# Editing a nanobody against a RelE/ParE family toxin

The target is a RelE/ParE family toxin from a type II toxin-antitoxin system of Chloroflexota, and the sequence used may be just one domain of it.

Target sequence: MDDWEIESSPEVDAFIVDNAGLSDELIDAIETLKLTEGLPDIGAMEVEPNLFYWLTAGHIVIYRRVAEKKRVRLISIKPDD

The binder is a 121-residue nanobody, numbered sequentially along its chain.

Starting design: EVQLVESGGGLVQAGGFLRLSCELRGSTFIFYTAAWFRQAPGKEREFVAGMNWRGDTEEFVKGRFTISRDNAKSTVYLQMSSLKPEDTAIYFCARGGPGARPPSEGEYDYWGRGTQVTVSS

Folding the sequences together gives this model.
Amino acid sequence: MDDWEIESSPEVDAFIVDNAGLSDELIDAIETLKLTEGLPDIGAMEVEPNLFYWLTAGHIVIYRRVAEKKRVRLISIKPDD
Amino acid sequence: EVQLVESGGGLVQAGGFLRLSCELRGSTFIFYTAAWFRQAPGKEREFVAGMNWRGDTEEFVKGRFTISRDNAKSTVYLQMSSLKPEDTAIYFCARGGPGARPPSEGEYDYWGRGTQVTVSS
């Protein structure tokens, strides 16, 4: 009931599926946000209040941290190039 | 806040069919493994069917029970056909991470309350 969870969207989900060769590593990385409560030890920068750019699994994961609901809301994912 | 809500159970005569539904509330992330388990009175809970996020299925009641899912509705289904009295049990929906192995009961993080299926002879 009070567990952190991931909120996504069809657009973000489609990006992950379309990158199937990297999808398992990326999916696993995103899942760790449930354990770190949206505050990973390395690679994340809070660019605005509760808005993070996170370098992980060869990608930039952009998300909002909604602590009062214990949610990580995925905004977009881009390759890190 | 994450909840799994089963529905569709009931009383049915042998040879009949039912479709169980499991609505996954409180999360929109589609990369999970879902499964159905069942428990008859006095018996251990047993695996019935599971499906990973890629759509790969594993079914213990082969030929009679089929798992499916509709990610747009956040719902997992169990289509049950040719029902027998020995299928009588409480059926539970479960969800685990993207790498959870379908028969492995310990890899599921969330469980529904269950829905009763009773098959009369």
């Amino acid at each position: 009931m009070d567990d952190w969870e991931i909120e996504s969207s069809p657009e973000v989900d489609a990006f992950i599926v379309d990158n199937a060769g990297l999808s398992d590593e990326l999916i696993d990385a995103i899942e760790t946000l449930k354990l770190t409560e949206g505050l990973p030890d390395i690679g994340a920068m809070e660019v605005e209040p509760n808005l993070f750019y996170w370098l992980t699994a060869g990608h930039i994961v952009i998300y909002r941290r909604v602590a009062e609901k214990k949610r990580v809301r995925l905004i977009s994912i881009k390759p890190d190039d | 806040e994450v909840q799994l809500v089963e529905s569709g159970g009931g009383l049915v005569q042998a040879g009949g069919f039912l479709r169980l539904s499991c609505e996954l509330r409180g999360s929109t992330f589609i990369f999970y493994t879902a499964a159905w388990f069942r428990q008859a009175p006095g018996k251990e809970r047993e695996f019935v069917a599971g499906m990973n996020w890629r759509g790969d299925t594993e079914e213990f009641v082969k030929g009679r029970f089929t798992i499916s899912r509709d990610n747009a509705k956040s719902t997992v289904y169990l289509q049950m056909s040719s029902l027998k009295p020995e299928d009588t049990a409480i059926y539970f929906c479960a969800r685990g991470g993207p790498g959870a192995r379908p028969p492995s009961e310990g890899e599921y993080d969330y469980w529904g309350r269950g829905t009763q299926v009773t098959v009369s002879s």

The site takes in the target's strand residues Glu5 to Glu7, the loop at Ser8, helical residues including Asp13, Ile16, Ile27 and Glu31, and the loop from Ala20 to Ser23. Every structure here, and every gain, loss or tie, is computed rather than measured. All edits are to the binder, and each variant is built on, and compared with, the best design so far.

## F29W, I30V, R95D and P98A

In CDR1, Phe29 rests against the target's Ile6, Ile30, Glu31 and Leu74, and the binder's Ile30 meets target Asp13. In CDR3, Arg95 forms a salt bridge with target Glu5 while sitting near Lys34, and Pro98 lies on the target's Ile27 and Glu31.

Changing all four is expected to hurt, so the starting design stays. The variant has no reliable placement. An aspartate facing Glu5 could repel it, but the edits cannot be judged separately.

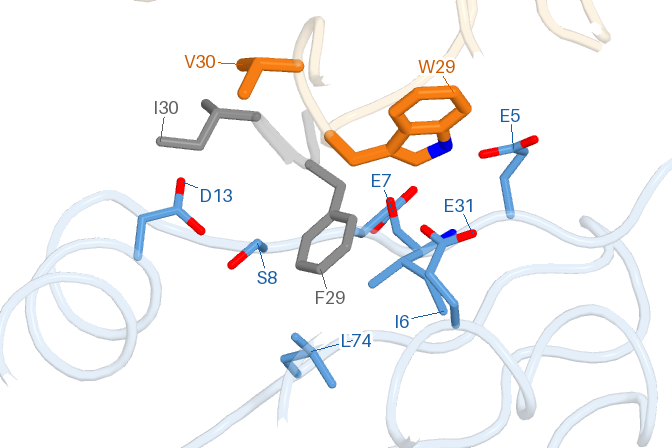
F29W and I30V, laid onto the earlier pose near target Ile6, Asp13, Glu31 and Leu74, with old side chains gray, new ones orange and target residues blue. Dashes in these pictures mark polar contacts in a single prediction; the text follows the consensus of the predictions, so the two can differ.

## T28S, F31L, A34M and W53L

In CDR1, Thr28 hydrogen-bonds to the backbone of target Ser8, Phe31 covers the target's Asp13, Ile16, Val17 and Ile27, and Ala34 has no stable contact. Trp53 in CDR2 leans on target Ile27.

This set is expected to help, and all four edits carry forward. Ser28 pairs backbone to backbone with target Ile6, touches Glu7 and hydrogen-bonds to Ser8. Leu31 sits against target Ile6 and Ile16, Leu53 keeps Ile27, and Met34 makes no lasting contact. The binder's Ile30 gains target Ile16 and its Tyr32 hydrogen-bonds to target Glu31, while Phe29 loses the target's Ile6 and Ile30. Smaller hydrophobic side chains may let the loops settle better, though no single edit can take the credit.

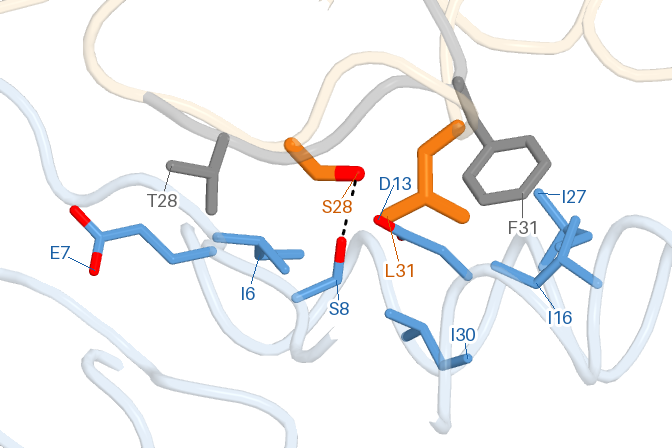
F31L and T28S near target Ile6, Glu7, Ser8 and Ile16.

## R95Y

Arg95, which pairs with target Glu5 close to Lys34, now changes alone. Tyrosine is expected to hurt badly, and the complex cannot be modelled with confidence. The salt bridge probably matters more than any relief from the like charge of Lys34.

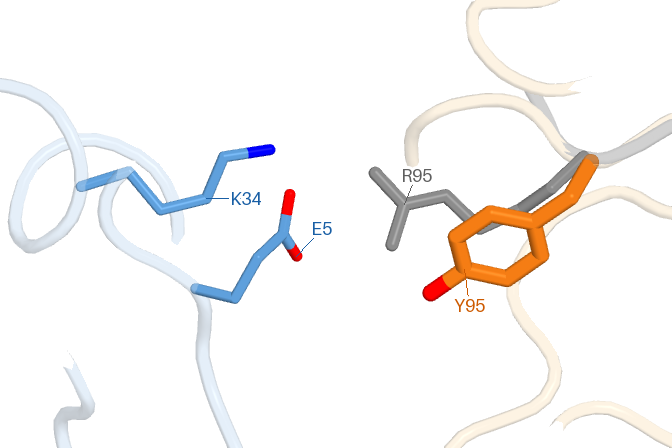
R95Y, laid onto the earlier pose, with target Glu5 and Lys34.

## S28E

Ser28 lies along the target's Ile6, Glu7 and Ser8. A large loss is expected from glutamate, which leaves no dependable pose. With target Glu7 and Asp13 nearby, charge repulsion is a reasonable guess.

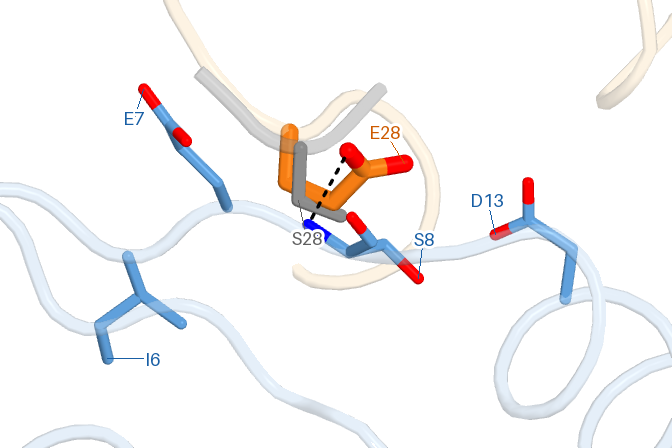
S28E beside target Ile6, Glu7, Ser8 and Asp13.

## S28Y

The same serine, hydrogen-bonded to target Ile6 and Ser8, becomes aromatic. This too is expected to hurt severely, and the placement is uncertain. A broad, rigid ring may fit poorly against the strand.

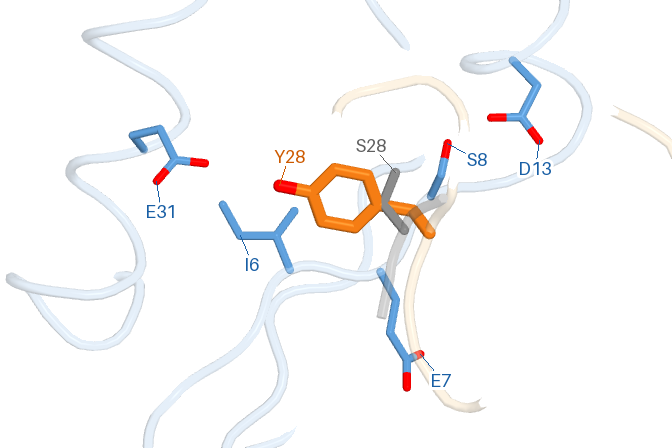
S28Y near target Ile6, Glu7, Ser8 and Asp13.

## R54H

Arg54 in CDR2 hydrogen-bonds to the backbone of target Leu22 and forms a salt bridge with Asp24. Histidine is expected to make little difference, and arginine stays. His54 only grazes the target's Asn19 and Leu22, which suggests that the lost bonds contribute little, perhaps because water competes for them.

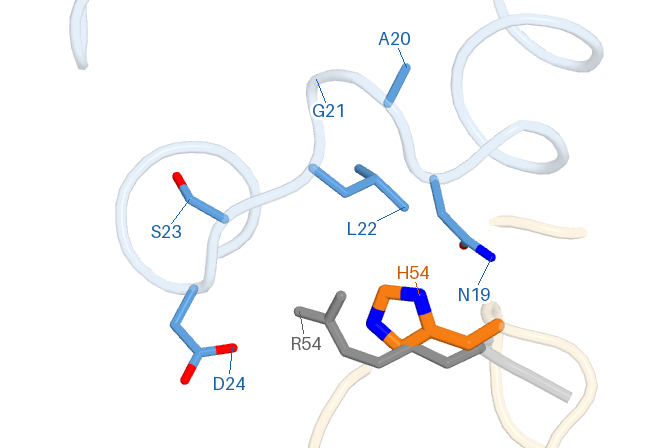
R54H by target Asn19, Leu22 and Asp24.

## G26T, L31N, Y32N and L53Y

Gly26 in CDR1 makes a backbone hydrogen bond to target Arg71, and Tyr32 bonds to target Glu31. Leu31 contacts the target's Ile6 and Ile16, and Leu53 its Ile27.

Together the edits are expected to hurt greatly, with no trustworthy pose resulting. Polar asparagine between isoleucines is one suspect among the four.

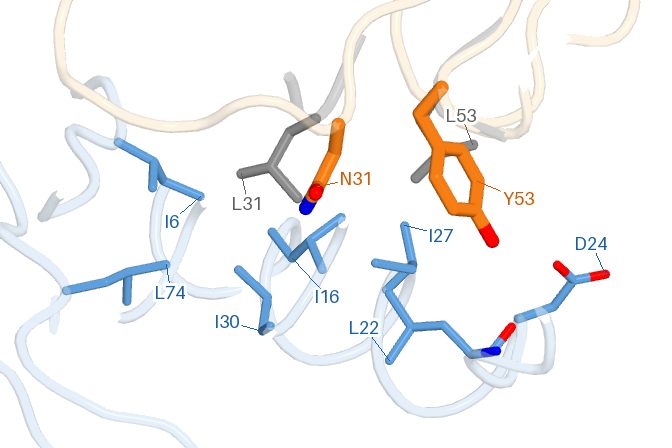
L31N and L53Y, laid onto the earlier pose, near target Ile6, Ile16 and Ile27.

## Y110G

Tyr110 in CDR3 only brushes the target's Asp3 and Glu5 at this stage. Removing its side chain is expected to hurt heavily, leaving the binder without a clear position. Such light contacts do not explain that; the ring may support CDR3, which glycine would loosen.

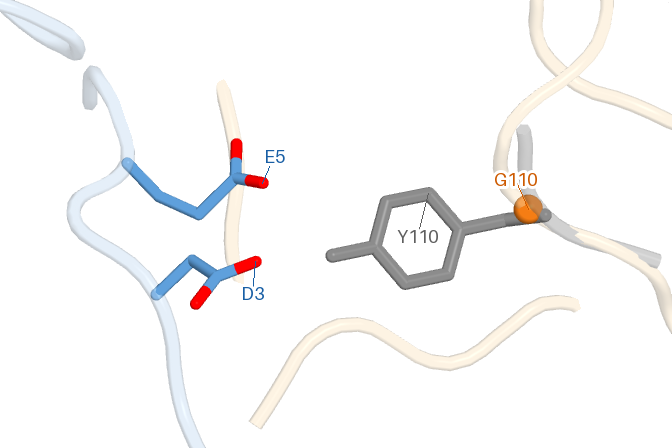
Y110G with target Asp3 and Glu5.

## L31S

Leu31 sits against the target's Ile6 and Ile16. Serine is expected to hurt a great deal, and no convincing complex emerges. This isolates position 31, and suggests that a small polar group cannot replace hydrophobic cover on those isoleucines.

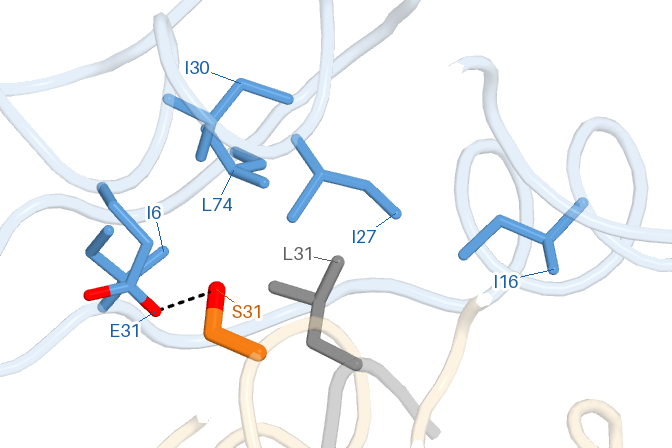
L31S near target Ile6, Ile16 and Ile27.

## P102F

Pro102 in CDR3 has no persistent contact with the target. Phenylalanine is expected to help, and this becomes the best design so far. Phe102 also stays off the target, and the only gain is Arg54 touching target Asn19. The contacts do not account for the result, though the loop's shape may change.

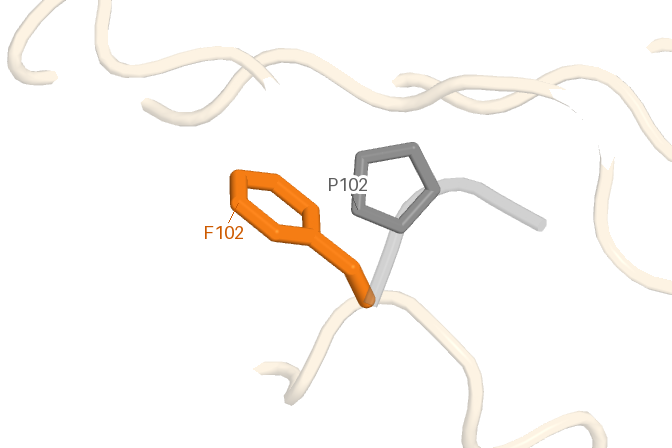
P102F, with no target residue close enough to draw.

## A100G

Ala100, in the same loop, also lacks a steady partner on the target. The expected effect of glycine is neutral, so alanine is retained. Gly100 makes no regular contact either, and the methyl group seems dispensable.

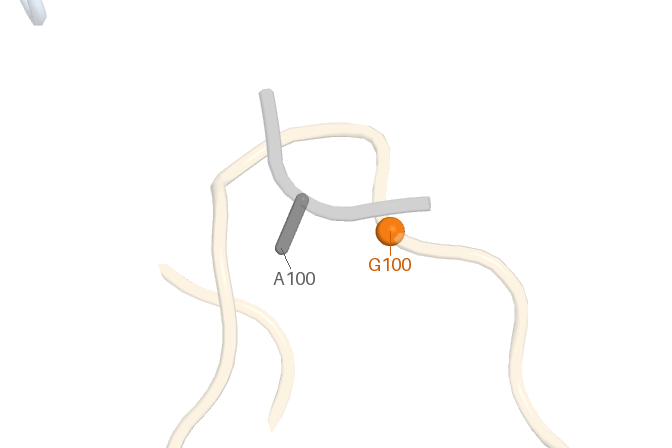
A100G, with no target residue near enough to show.

## P98E

Pro98 rests on target Glu31. Glutamate is expected to hurt sharply, and the pose becomes unreliable. It brings negative charge toward an acidic helix face and removes proline's restraint on the loop; either could be responsible.

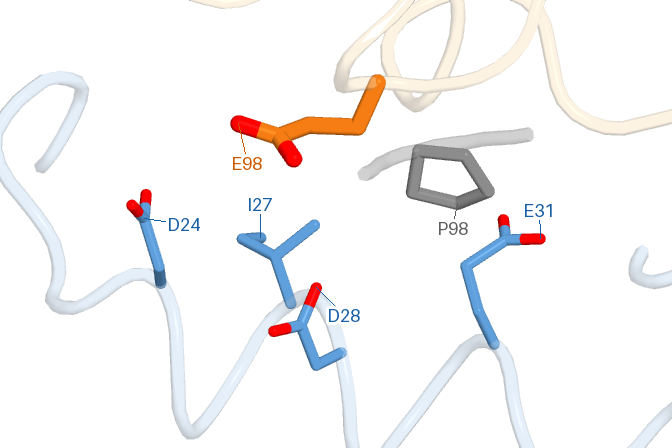
P98E facing target Asp24, Ile27, Asp28 and Glu31.

## S28R

In the best design so far, Ser28 hydrogen-bonds to the backbone of target Ser8. Arginine is expected to help, and it carries forward.

The pose shifts, with Arg28 lying across the target's Ser8, Ser9 and Pro10 and forming a salt bridge with Asp13. Leu31 trades target Ile6 for Ser8, Leu53 gains target Gly21, and Tyr110 settles against target Glu5. Arg54 leaves target Asn19, and Arg95 is no longer close to target Lys34. Given the glutamate and tyrosine results, the position seems to reward a flexible, positive side chain that can reach Asp13.

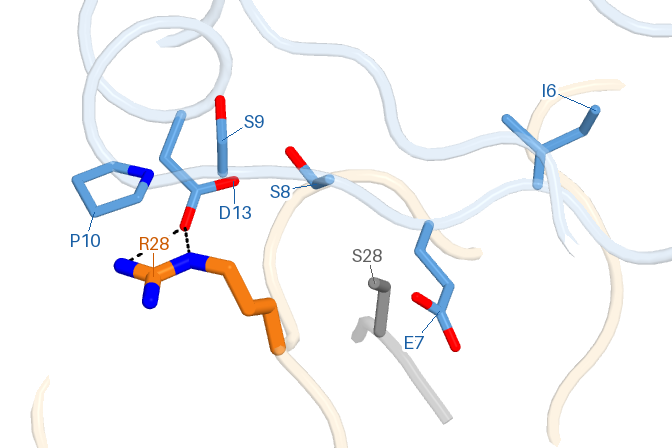
S28R with target Ser8, Ser9, Pro10 and Asp13.

## R28M

Methionine keeps much of the length of Arg28 but not the charge that pairs with target Asp13. It is expected to hurt considerably, so arginine remains.

The pose moves again. Met28 pairs with the backbone of target Ile6 and touches Glu7, Ser8 and Leu74, while the binder's Val2 and Ser27 gain target Glu5 and Gly26 bonds to target Arg71. However, Leu31 loses target Ser8 and Ile16, and Tyr32 loses a hydrogen bond to the backbone of target Ile6. The salt bridge probably holds CDR1 in a more favorable position.

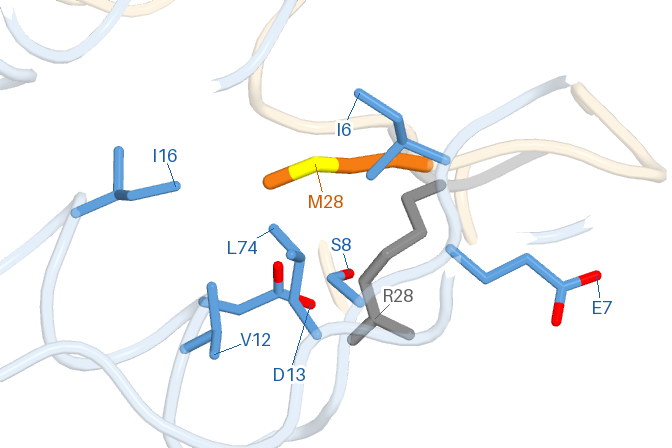
R28M, with the old binder laid onto the new pose, near target Ile6, Ser8, Asp13 and Leu74.

## G99R

Gly99 in CDR3 hydrogen-bonds through its backbone to target Glu31. Arginine is expected to do major harm, and the binder finds no well-defined position. Although the charge suits this acidic helix, the close backbone approach may leave no room for a side chain.

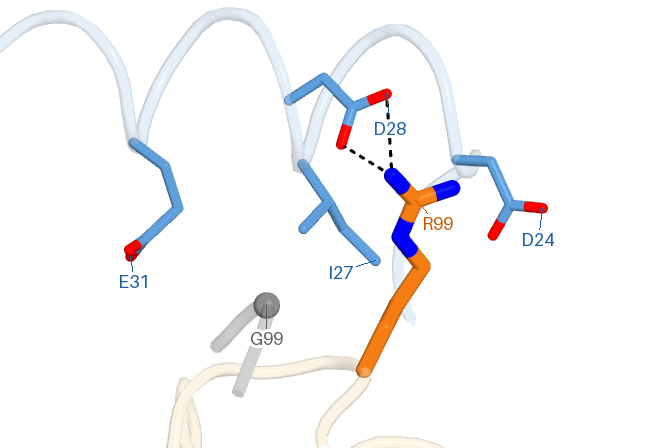
G99R near target Asp24, Asp28 and Glu31.

## Y32S

Tyr32 now hydrogen-bonds to the backbone of target Ile6. Shortening it to serine is expected to hurt markedly and gives no credible pose. Serine keeps a hydroxyl but presumably lacks the reach and bulk of the ring.

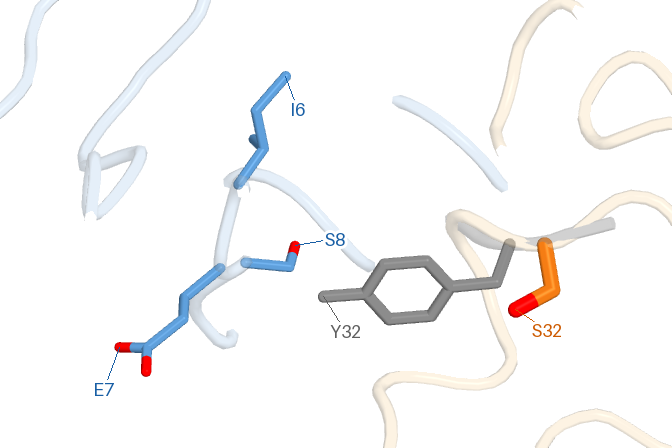
Y32S beside target Ile6, Glu7 and Ser8.

## R28T, L31P, G99R and F102P

Arg28 pairs with target Asp13, Leu31 touches target Ser8 and Ile16, Gly99 bonds to target Glu31, and Phe102 stays off the target.

The combination is expected to hurt substantially, and its placement is unresolved. It drops the salt bridge, puts proline into CDR1, repeats G99R and undoes P102F, so there are several plausible causes.

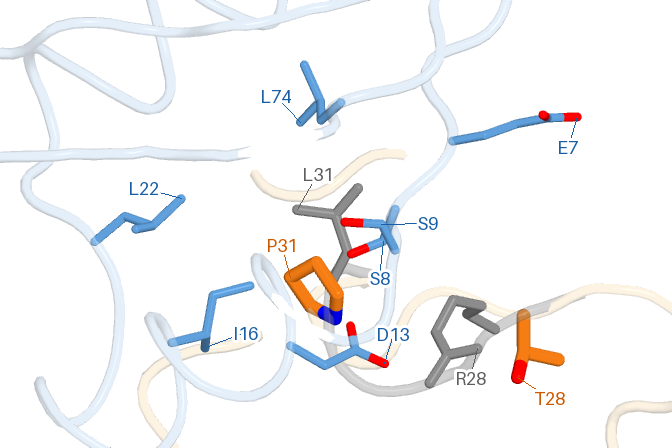
R28T and L31P, laid onto the earlier pose, near target Ser8, Asp13 and Ile16.

## L31Y, L53H, G97S and Y110W

Leu31 meets target Ser8 and Ile16, and Leu53 nestles among the target's Ile16, Gly21, Leu22 and Ile27. In CDR3, Gly97 skims target Glu31 and Lys34, while Tyr110 lies against Glu5 and hydrogen-bonds to it.

These edits are expected to hurt strongly, and no firm pose is found. More polar rings may suit the hydrophobic patch less well than the leucines do, but the blame cannot be apportioned.

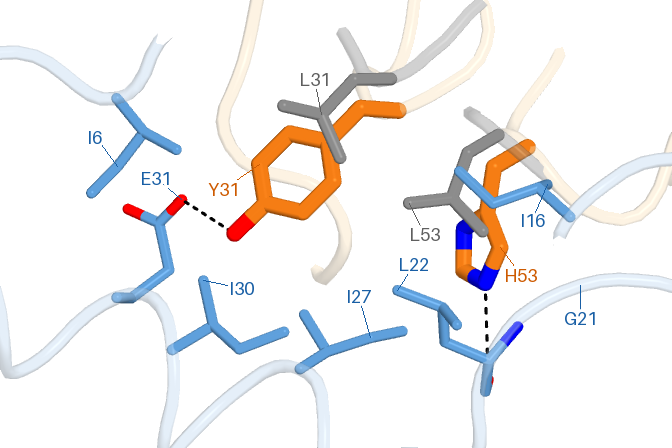
L31Y and L53H near target Ile16, Gly21, Leu22 and Ile27.

## L31T, R95T, G97A and D109P

Leu31 contacts target Ser8 and Ile16, and Gly97 lightly touches target Glu31 and Lys34. Target Glu5 pairs with Arg95 but also sits near the like charge of Asp109 in CDR3.

A steep loss is expected here, again without a reliable pose. Any benefit from removing Asp109 may be masked by the changes at 31 and 95, both sensitive when edited alone.

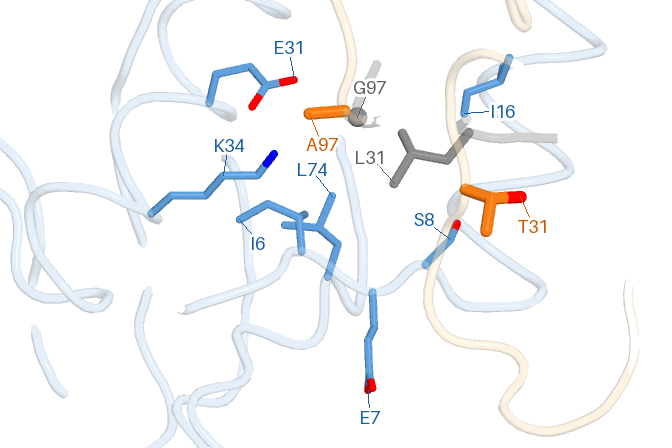
L31T and G97A, laid onto the earlier pose, near target Ser8, Ile16, Glu31 and Lys34.

## The final design and what the target wants

The best design overall is the one reached with S28R. It differs from the start by T28R, F31L, A34M, W53L and P102F, is predicted to be far better, and has a confidently modelled interface.

Final design: EVQLVESGGGLVQAGGFLRLSCELRGSRFILYTMAWFRQAPGKEREFVAGMNLRGDTEEFVKGRFTISRDNAKSTVYLQMSSLKPEDTAIYFCARGGPGARFPSEGEYDYWGRGTQVTVSS

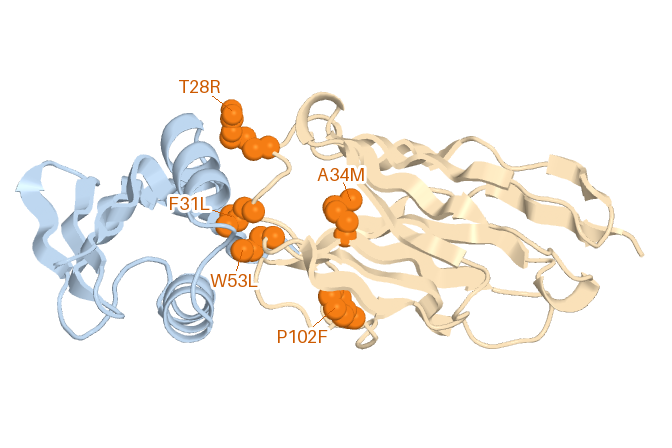
The final complex, with the target pale blue, the binder pale orange and side chains that differ from the start as orange spheres.

The predictions favor a hydrophobic center flanked by well-placed positive charges. The binder's Ile30, Leu31 and Leu53 gather around target Ile16, with Leu53 extending to Leu22 and Ile27, though only position 31 is tested alone. Arg28 pairs with target Asp13, and Arg95 with Glu5. The predictions also favor Tyr32 reaching the backbone of target Ile6, Tyr110 against Glu5, and Pro98 and Gly99 against Glu31. Phe102 is preferred to proline for reasons the contacts leave open, while positions 54 and 100 tolerate the edits tried.

They disfavor acidic side chains at 28 or 98, tyrosine or methionine at 28, a small polar residue at 31, losing the charge at 95, and trimming either tyrosine. Even on this acidic surface, added positive charge is favored only where it appears to fit: arginine is expected to help at 28 and to hurt at 99.